A minibinder for a putative pyridoxamine 5'-phosphate oxidase domain

The target is a pyridoxamine 5'-phosphate oxidase putative domain-containing protein from Roseobacteraceae.

Target sequence: MTFRTAARPTTPEADIRAWTDQSALRSGRVMLTPDLLALAQSGATILLAARTAEGRPTSAAAAACRALSPTRLRIIMSRGAGKPVIDALREGSRVAVTFTGSNQHHRAFQIKAETAVITPARPEDMPEIERQGLLFCEGLAEIGFTKELAAGWLFADTEDMIAVEVEPERIFTQTPGPGAGAELRP

Starting binder sequence: MIKIKDLSKEEIEQLVKLIAYLIEKFKIVNPNPTKEQLIQMLKSIMKVFREIDDESLKKLISMV

Modelled complex:
Amino acid sequence: MTFRTAARPTTPEADIRAWTDQSALRSGRVMLTPDLLALAQSGATILLAARTAEGRPTSAAAAACRALSPTRLRIIMSRGAGKPVIDALREGSRVAVTFTGSNQHHRAFQIKAETAVITPARPEDMPEIERQGLLFCEGLAEIGFTKELAAGWLFADTEDMIAVEVEPERIFTQTPGPGAGAELRP
Amino acid sequence: MIKIKDLSKEEIEQLVKLIAYLIEKFKIVNPNPTKEQLIQMLKSIMKVFREIDDESLKKLISMV
């Protein structure tokens, strides 16, 4: 549990405990828990990583994430700004997606998958891009960044969006501290 | 394209602060990024970074 006014940090141990407490009985399928689904859609910093055909790492940020279900995420990003990642995914690269919360203590998790599906952005994606963009800007207030300035800089570029759909196969806490990088097992 | 000379002192201070914040999040996934990787990551996050020319953005990164 994160305390905004008292700023109690999340730790990898707390992430593992929350995962354990929220995981329902499942038969071999990786499912995101309610708190990880909330974090993914919270205006988090969203970073996709892939490898080019030559094996070089490439990464780009995304604008928003929509959870279609506990097993399927739809990540919306700029086609132009994300082009090397998108090209790598179309060529069959594995994908890693890291979600980092906005508070000073950076609650974070990563999902990995063998494939991603690239689809066009749709009109119903746009309200979530806006909502999550505003939440991202609200998180910047923690470092004294003004919301008015951030809003002018964040939202001008929604015309060339694409969706990356991912079914998580492995999940890791990435919250800083001892135990960072631990896998959250079913 | 926006050059650093076209930015006010206040705008430079805000951009440097924002860049520092975003770099710390990026380092979670890439602990030792090159300056080119930082530029591409910044451009993918926010429109303002696509509007600043690359040499000016390198200078802003160096001020972090």

Every structure and outcome here is a computed prediction, not a laboratory measurement.

The first design, L15F+L22G+I28M, was predicted to impair binding severely relative to the starting binder. All three swaps lay in the binder's first helix, where L15 had rested against target W153, L22 had grazed target F136 and I28 had met target Q174. The variant had no reliable placement, so its contacts could not be read. Glycine removes a side chain and tends to loosen a helix, but any of the swaps could have been responsible. The starting binder remained the working design.

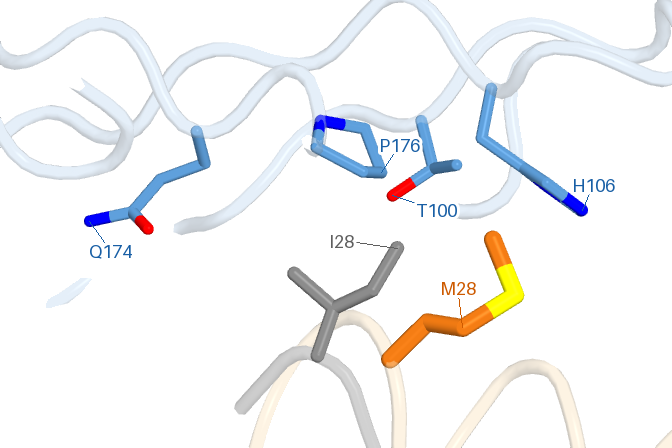
I28M laid onto the earlier pose near target T100, H106, Q174 and P176, with the old side chain gray, the new one orange and target residues blue. Only one of the repeated predictions is pictured each time, with dashes for its possible hydrogen bonds; the text counts only contacts that most of the models share.

Given S44A+V48I, the model expected greatly diminished binding. S44, in the binder's second helix, had nestled against target A60, A61 and A81 and hydrogen-bonded to the A61 backbone. V48, in the third helix, had touched target W153. Alanine lacks serine's hydroxyl and isoleucine needs more room than valine, but with the complex again uncertain, neither explanation could be confirmed. The pair was dropped.

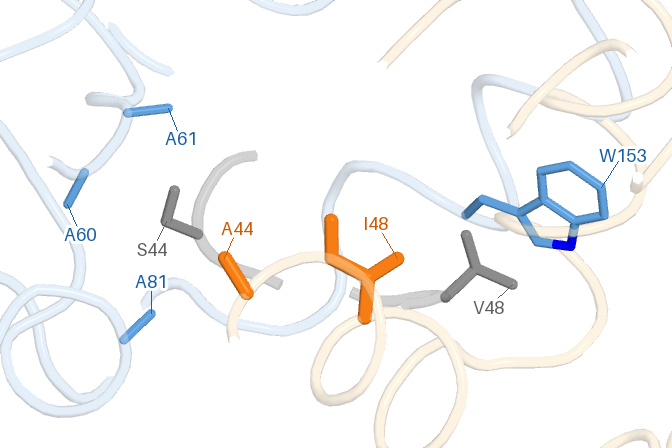
S44A+V48I laid onto the earlier pose beside target A60, A61, A81 and W153.

Predicted affinity for the I45Q variant went up. Isoleucine at this second-helix position had touched only target A61, whereas glutamine also reached target F136. Binder I28 gained contact with target T100, while binder Q14 left target L149. A longer side chain, unbranched near the backbone, probably spanned the gap more easily. This became the working design.

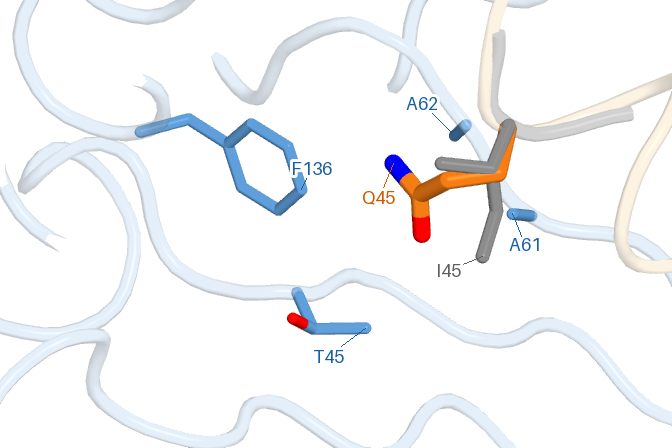
I45Q among target T45, A61, A62 and F136.

With M41Q in place, the binder was predicted to bind less well. Methionine in the second helix had lain against target L47 and S59. Glutamine hydrogen-bonded to S59 and the backbone of target A60, but gave up L47, as did binder F26. The new polar bonds apparently did not repay the lost hydrophobic packing, and methionine stayed.

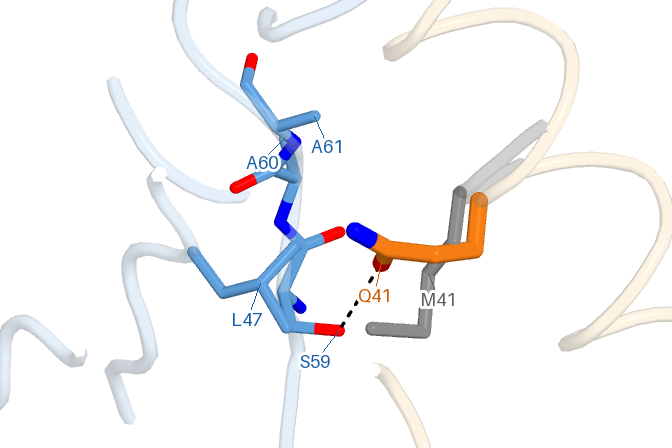
M41Q beside target L47, S59, A60 and A61.

Computed affinity following Q14Y+L18Y+Q40V turned out much lower. In the working design, binder Q14 and L18 shared target F145 and W153, L18 also touched target L140, and binder Q40 lay against target P84. The model could not settle on a pose for the variant. Neighboring tyrosines may have crowded the aromatic patch, though the valine could not be cleared of blame. None of the swaps was kept.

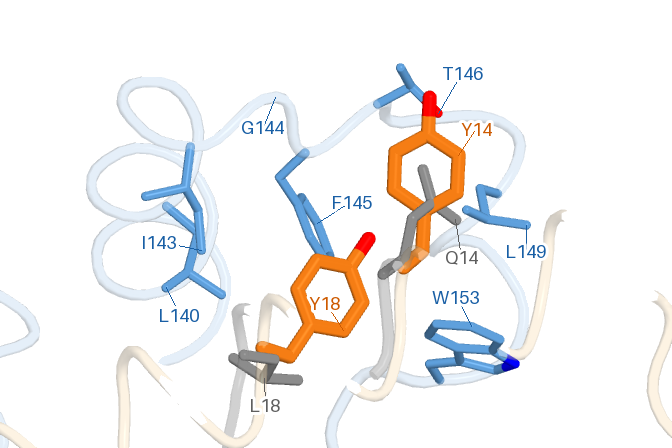
L18Y+Q14Y near target L140, I143, F145, L149 and W153.

The Q40E+Q45F design weakened predicted binding. Glutamate traded contact with target P84 for a hydrogen bond to target T58, while phenylalanine kept target A61 and F136 and added target T45. Farther along, binder K47 and V48 lost their backbone hydrogen bonds to target W153. Local gains may therefore have come at the cost of seating the third helix, and the design was set aside.

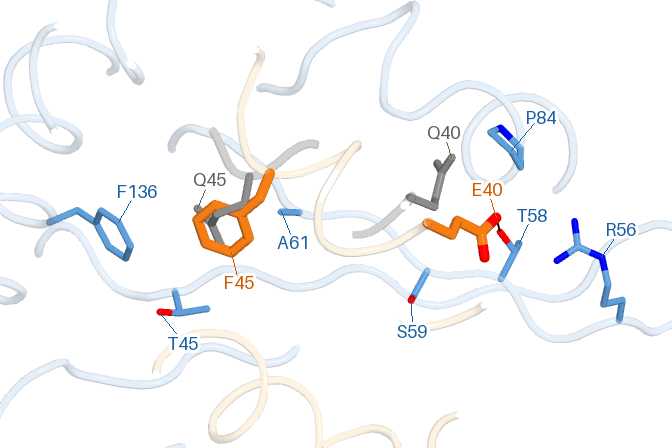
Q45F+Q40E with target T45, T58, A61, P84 and F136.

Given K25L+F26Y+K47M, the model expected diminished binding. In the first helix, leucine lost the lysine's contact with target T100 and its hydrogen bond to the target G101 backbone, touching target T45 and H106 instead. Tyrosine met target L47 as phenylalanine had. Methionine at binder position 47 shifted from target F155 and A156 to A156 and D157, and both it and binder V48 lost their backbone bonds to target W153. That loss may again have mattered, although the swaps were not separable. The working design stood.

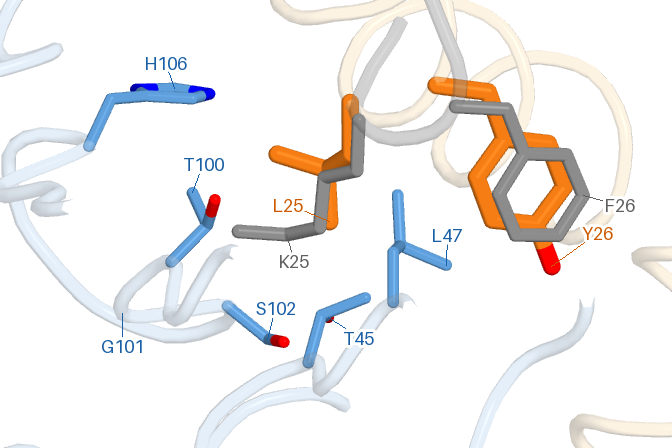
K25L+F26Y near target T45, L47, T100, G101 and H106.

Predicted affinity for the I23V+I28V variant rose. Both swaps trimmed a carbon from a first-helix side chain. Position 23 had no lasting contact with the target in either form, and position 28 went from resting on target T100 to merely brushing target T98. Binder K47 gained a backbone hydrogen bond to target L154. The binder may have settled differently, but the local contacts did not explain the gain. Both valines entered the working design.

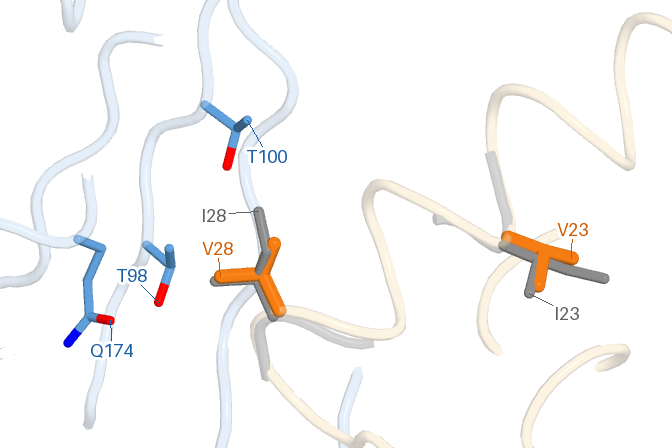
I28V+I23V, with target T98, T100 and Q174.

With M41Q made in this new background, the binder was expected to bind far worse. Methionine had been lying against target S59; glutamine hydrogen-bonded to it and touched target A60. Neighboring binder Q40 lost its hydrogen bonds to target T58 and the S59 backbone, and binder K17 lost its bond to the target I143 backbone. An amide here seemed to disturb more than it supplied, and the swap was again discarded.

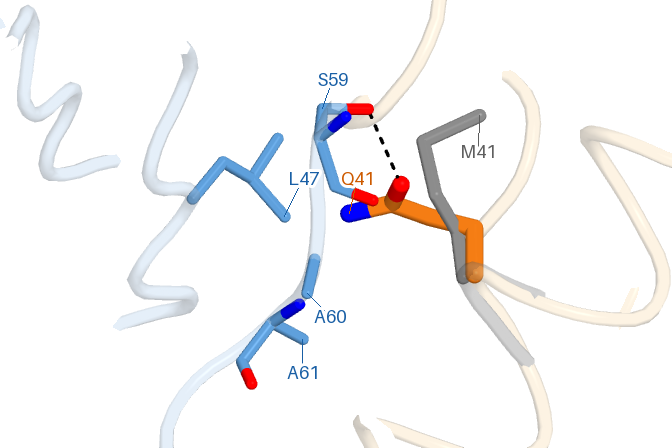
M41Q with target L47, S59, A60 and A61.

Modelled affinity following Q14E+K17E+K25N fell steeply. Binder E14 left target W153, kept F145, and gained L149 and hydrogen bonds to T146. E17 touched target F145 but lost the lysine's hold on target I143, whose backbone carbonyl a glutamate cannot normally donate to. The short N25 hydrogen-bonded to target T45 and no longer reached T100 or G101. Backbone bonds from binder K47 and V48 to target L154 and W153 also disappeared. The new bonds evidently did not compensate, and the swaps were dropped.

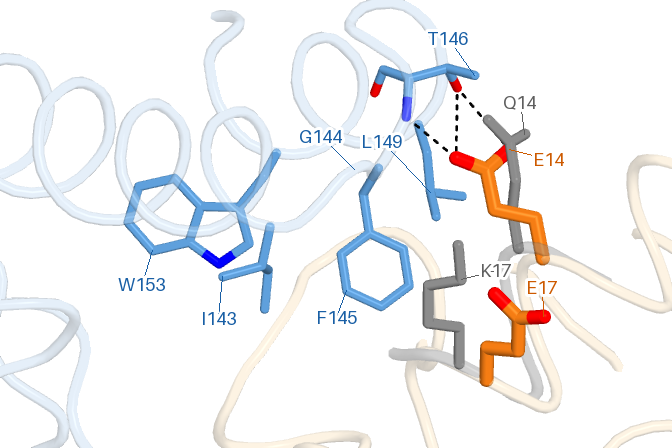
Q14E+K17E beside target I143, F145, T146, L149 and W153.

R50E impaired binding in the prediction. Arginine in the third helix had only skimmed target A81 and A156, and glutamate only skimmed target S78 and A81. Such faint contacts explained little, although reversing the charge may have been unfavorable near acidic target residues such as E159. Arginine was retained.

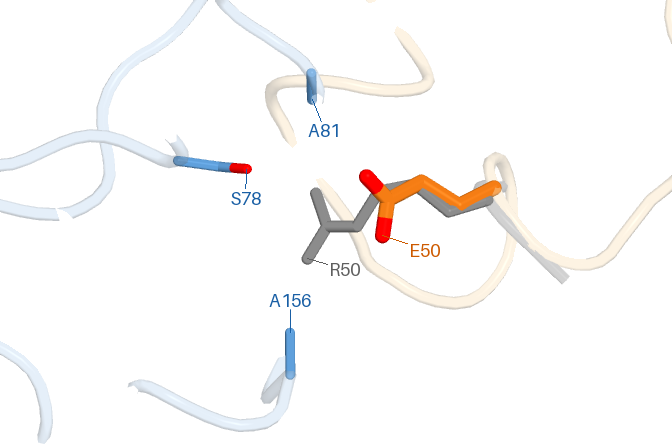
R50E near target S78, A81 and A156.

Given Q14E+Q45F, the model expected sharply reduced binding. Glutamate kept the glutamine's contacts with target F145 and W153, but placed a charge against those rings. Phenylalanine touched target T45, L47 and A61 while leaving F136, which binder M46 picked up. Binder K47 lost its backbone bond to target L154. Both designs carrying Q45F had thus lost backbone bonding nearby, suggesting that the ring fitted awkwardly, though it was never tried alone. The working design was unchanged.

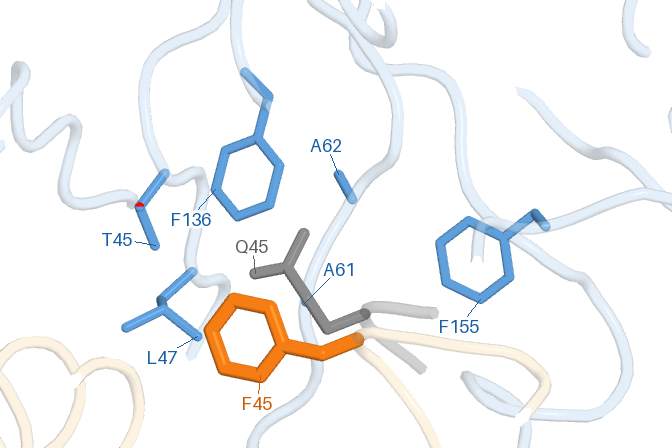
Q45F among target T45, L47, A61 and F136.

Predicted affinity for the K25F variant stayed about the same. The ring preserved the lysine's contacts with target T45 and T100 and added target H106, but gave up the hydrogen bond to the target G101 backbone. Extra packing may have offset that bond, which was evidently dispensable in the model. With no clear gain, lysine stayed.

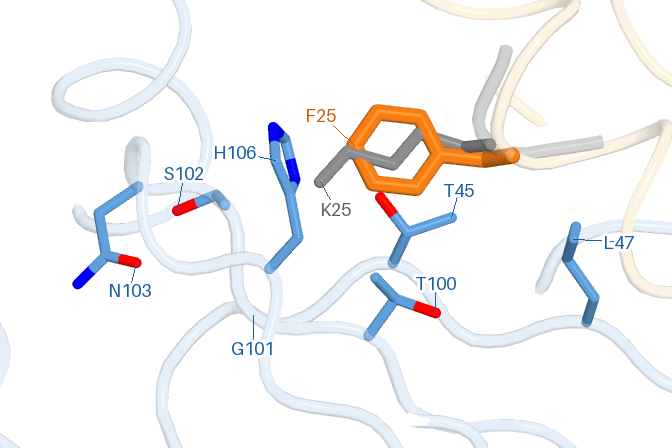
K25F near target T45, T100, G101 and H106.

With I2K+K5E+V29A in place, the binder was predicted to bind better. Positions 2 and 5, in its opening loop, made no persistent contact with the target before or after. Alanine in the first helix kept the valine's contacts with target L47 and T98, while binder F26, V28 and M41 gained target T45, T100 and L47, respectively. A smaller side chain may have let the helix sit closer, although the loop swaps could also have contributed. All three joined the working design.

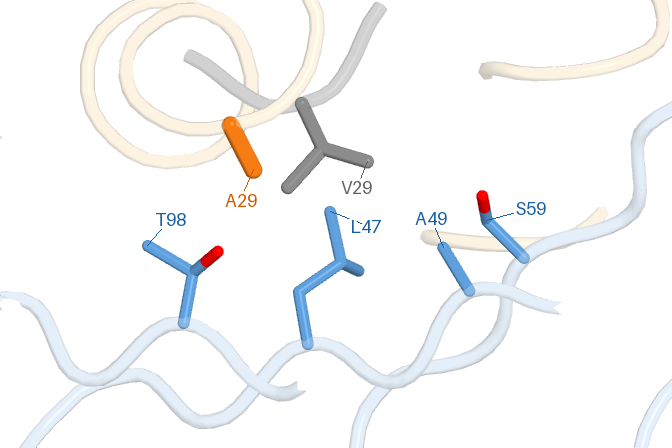
V29A beside target L47, A49, S59 and T98.

Computed affinity following S44L turned out far lower. Leucine touched target A60, A61 and A81 just as serine had, but the hydrogen bond to the A61 backbone vanished, along with the bond from binder K47 to the target F155 backbone. Since the design containing S44A had also fared badly, the hydroxyl probably mattered, with leucine's bulk a possible further cost. Serine was kept.

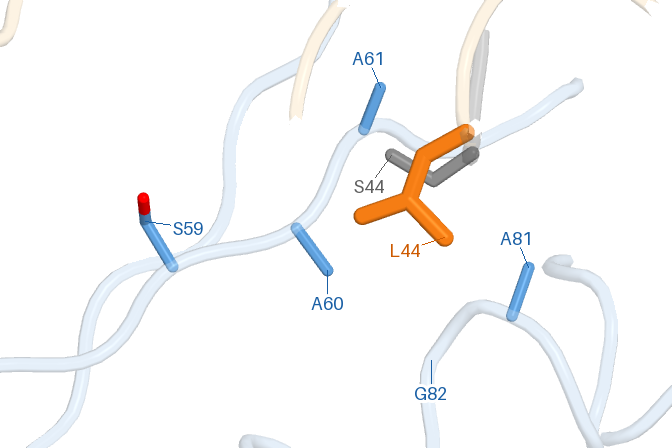
S44L among target S59, A60, A61, A81 and G82.

The best design overall carried I2K+K5E+I23V+I28V+V29A+I45Q. It had a confidently modelled interface and was predicted to bind far better than the starting binder.

Final binder sequence: MKKIEDLSKEEIEQLVKLIAYLVEKFKVANPNPTKEQLIQMLKSQMKVFREIDDESLKKLISMV

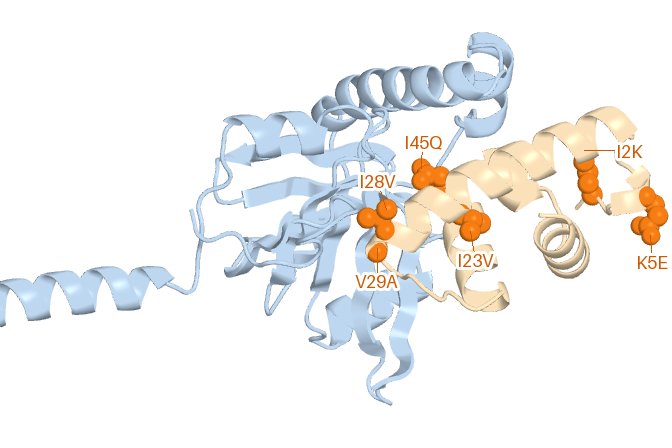
The final complex, with the target pale blue, the binder pale orange and the side chains that differ from the start as orange spheres.

The predictions favored a binder that covered the target's hydrophobic patch of F136, L140, I143, F145 and W153. Binder Q14, L15, L18, Y21, L22, M46 and V48 did this with nonpolar or uncharged side chains, while K17 bonded to the target I143 backbone. Binder K47 and V48 paired backbone to backbone with target W153, K47 also with L154, and several designs predicted to be weaker lost part of this pairing. Binder R50 ended in a salt bridge with target E159, consistent with a preference for positive charge there.

Against the target's strands, the predictions favored a small hydrogen-bonding serine at binder position 44, a hydrophobic methionine at 41 and a flexible glutamine at 45. Binder Q40 bonded to target T58 and S59, and F26 covered target T45 and L47. Compact side chains at 28 and 29 belonged to improved designs, though neither was tested alone, and position 25 accepted lysine or phenylalanine. The clearest swaps to avoid were S44L, M41Q and R50E. Rings at 14, 18 and 45, acids at 14 and 17, and glycine at 22 were suspect only as parts of combinations. Throughout, a new hydrogen bond seemed worth little when it displaced the packing and backbone bonds already holding the binder in place.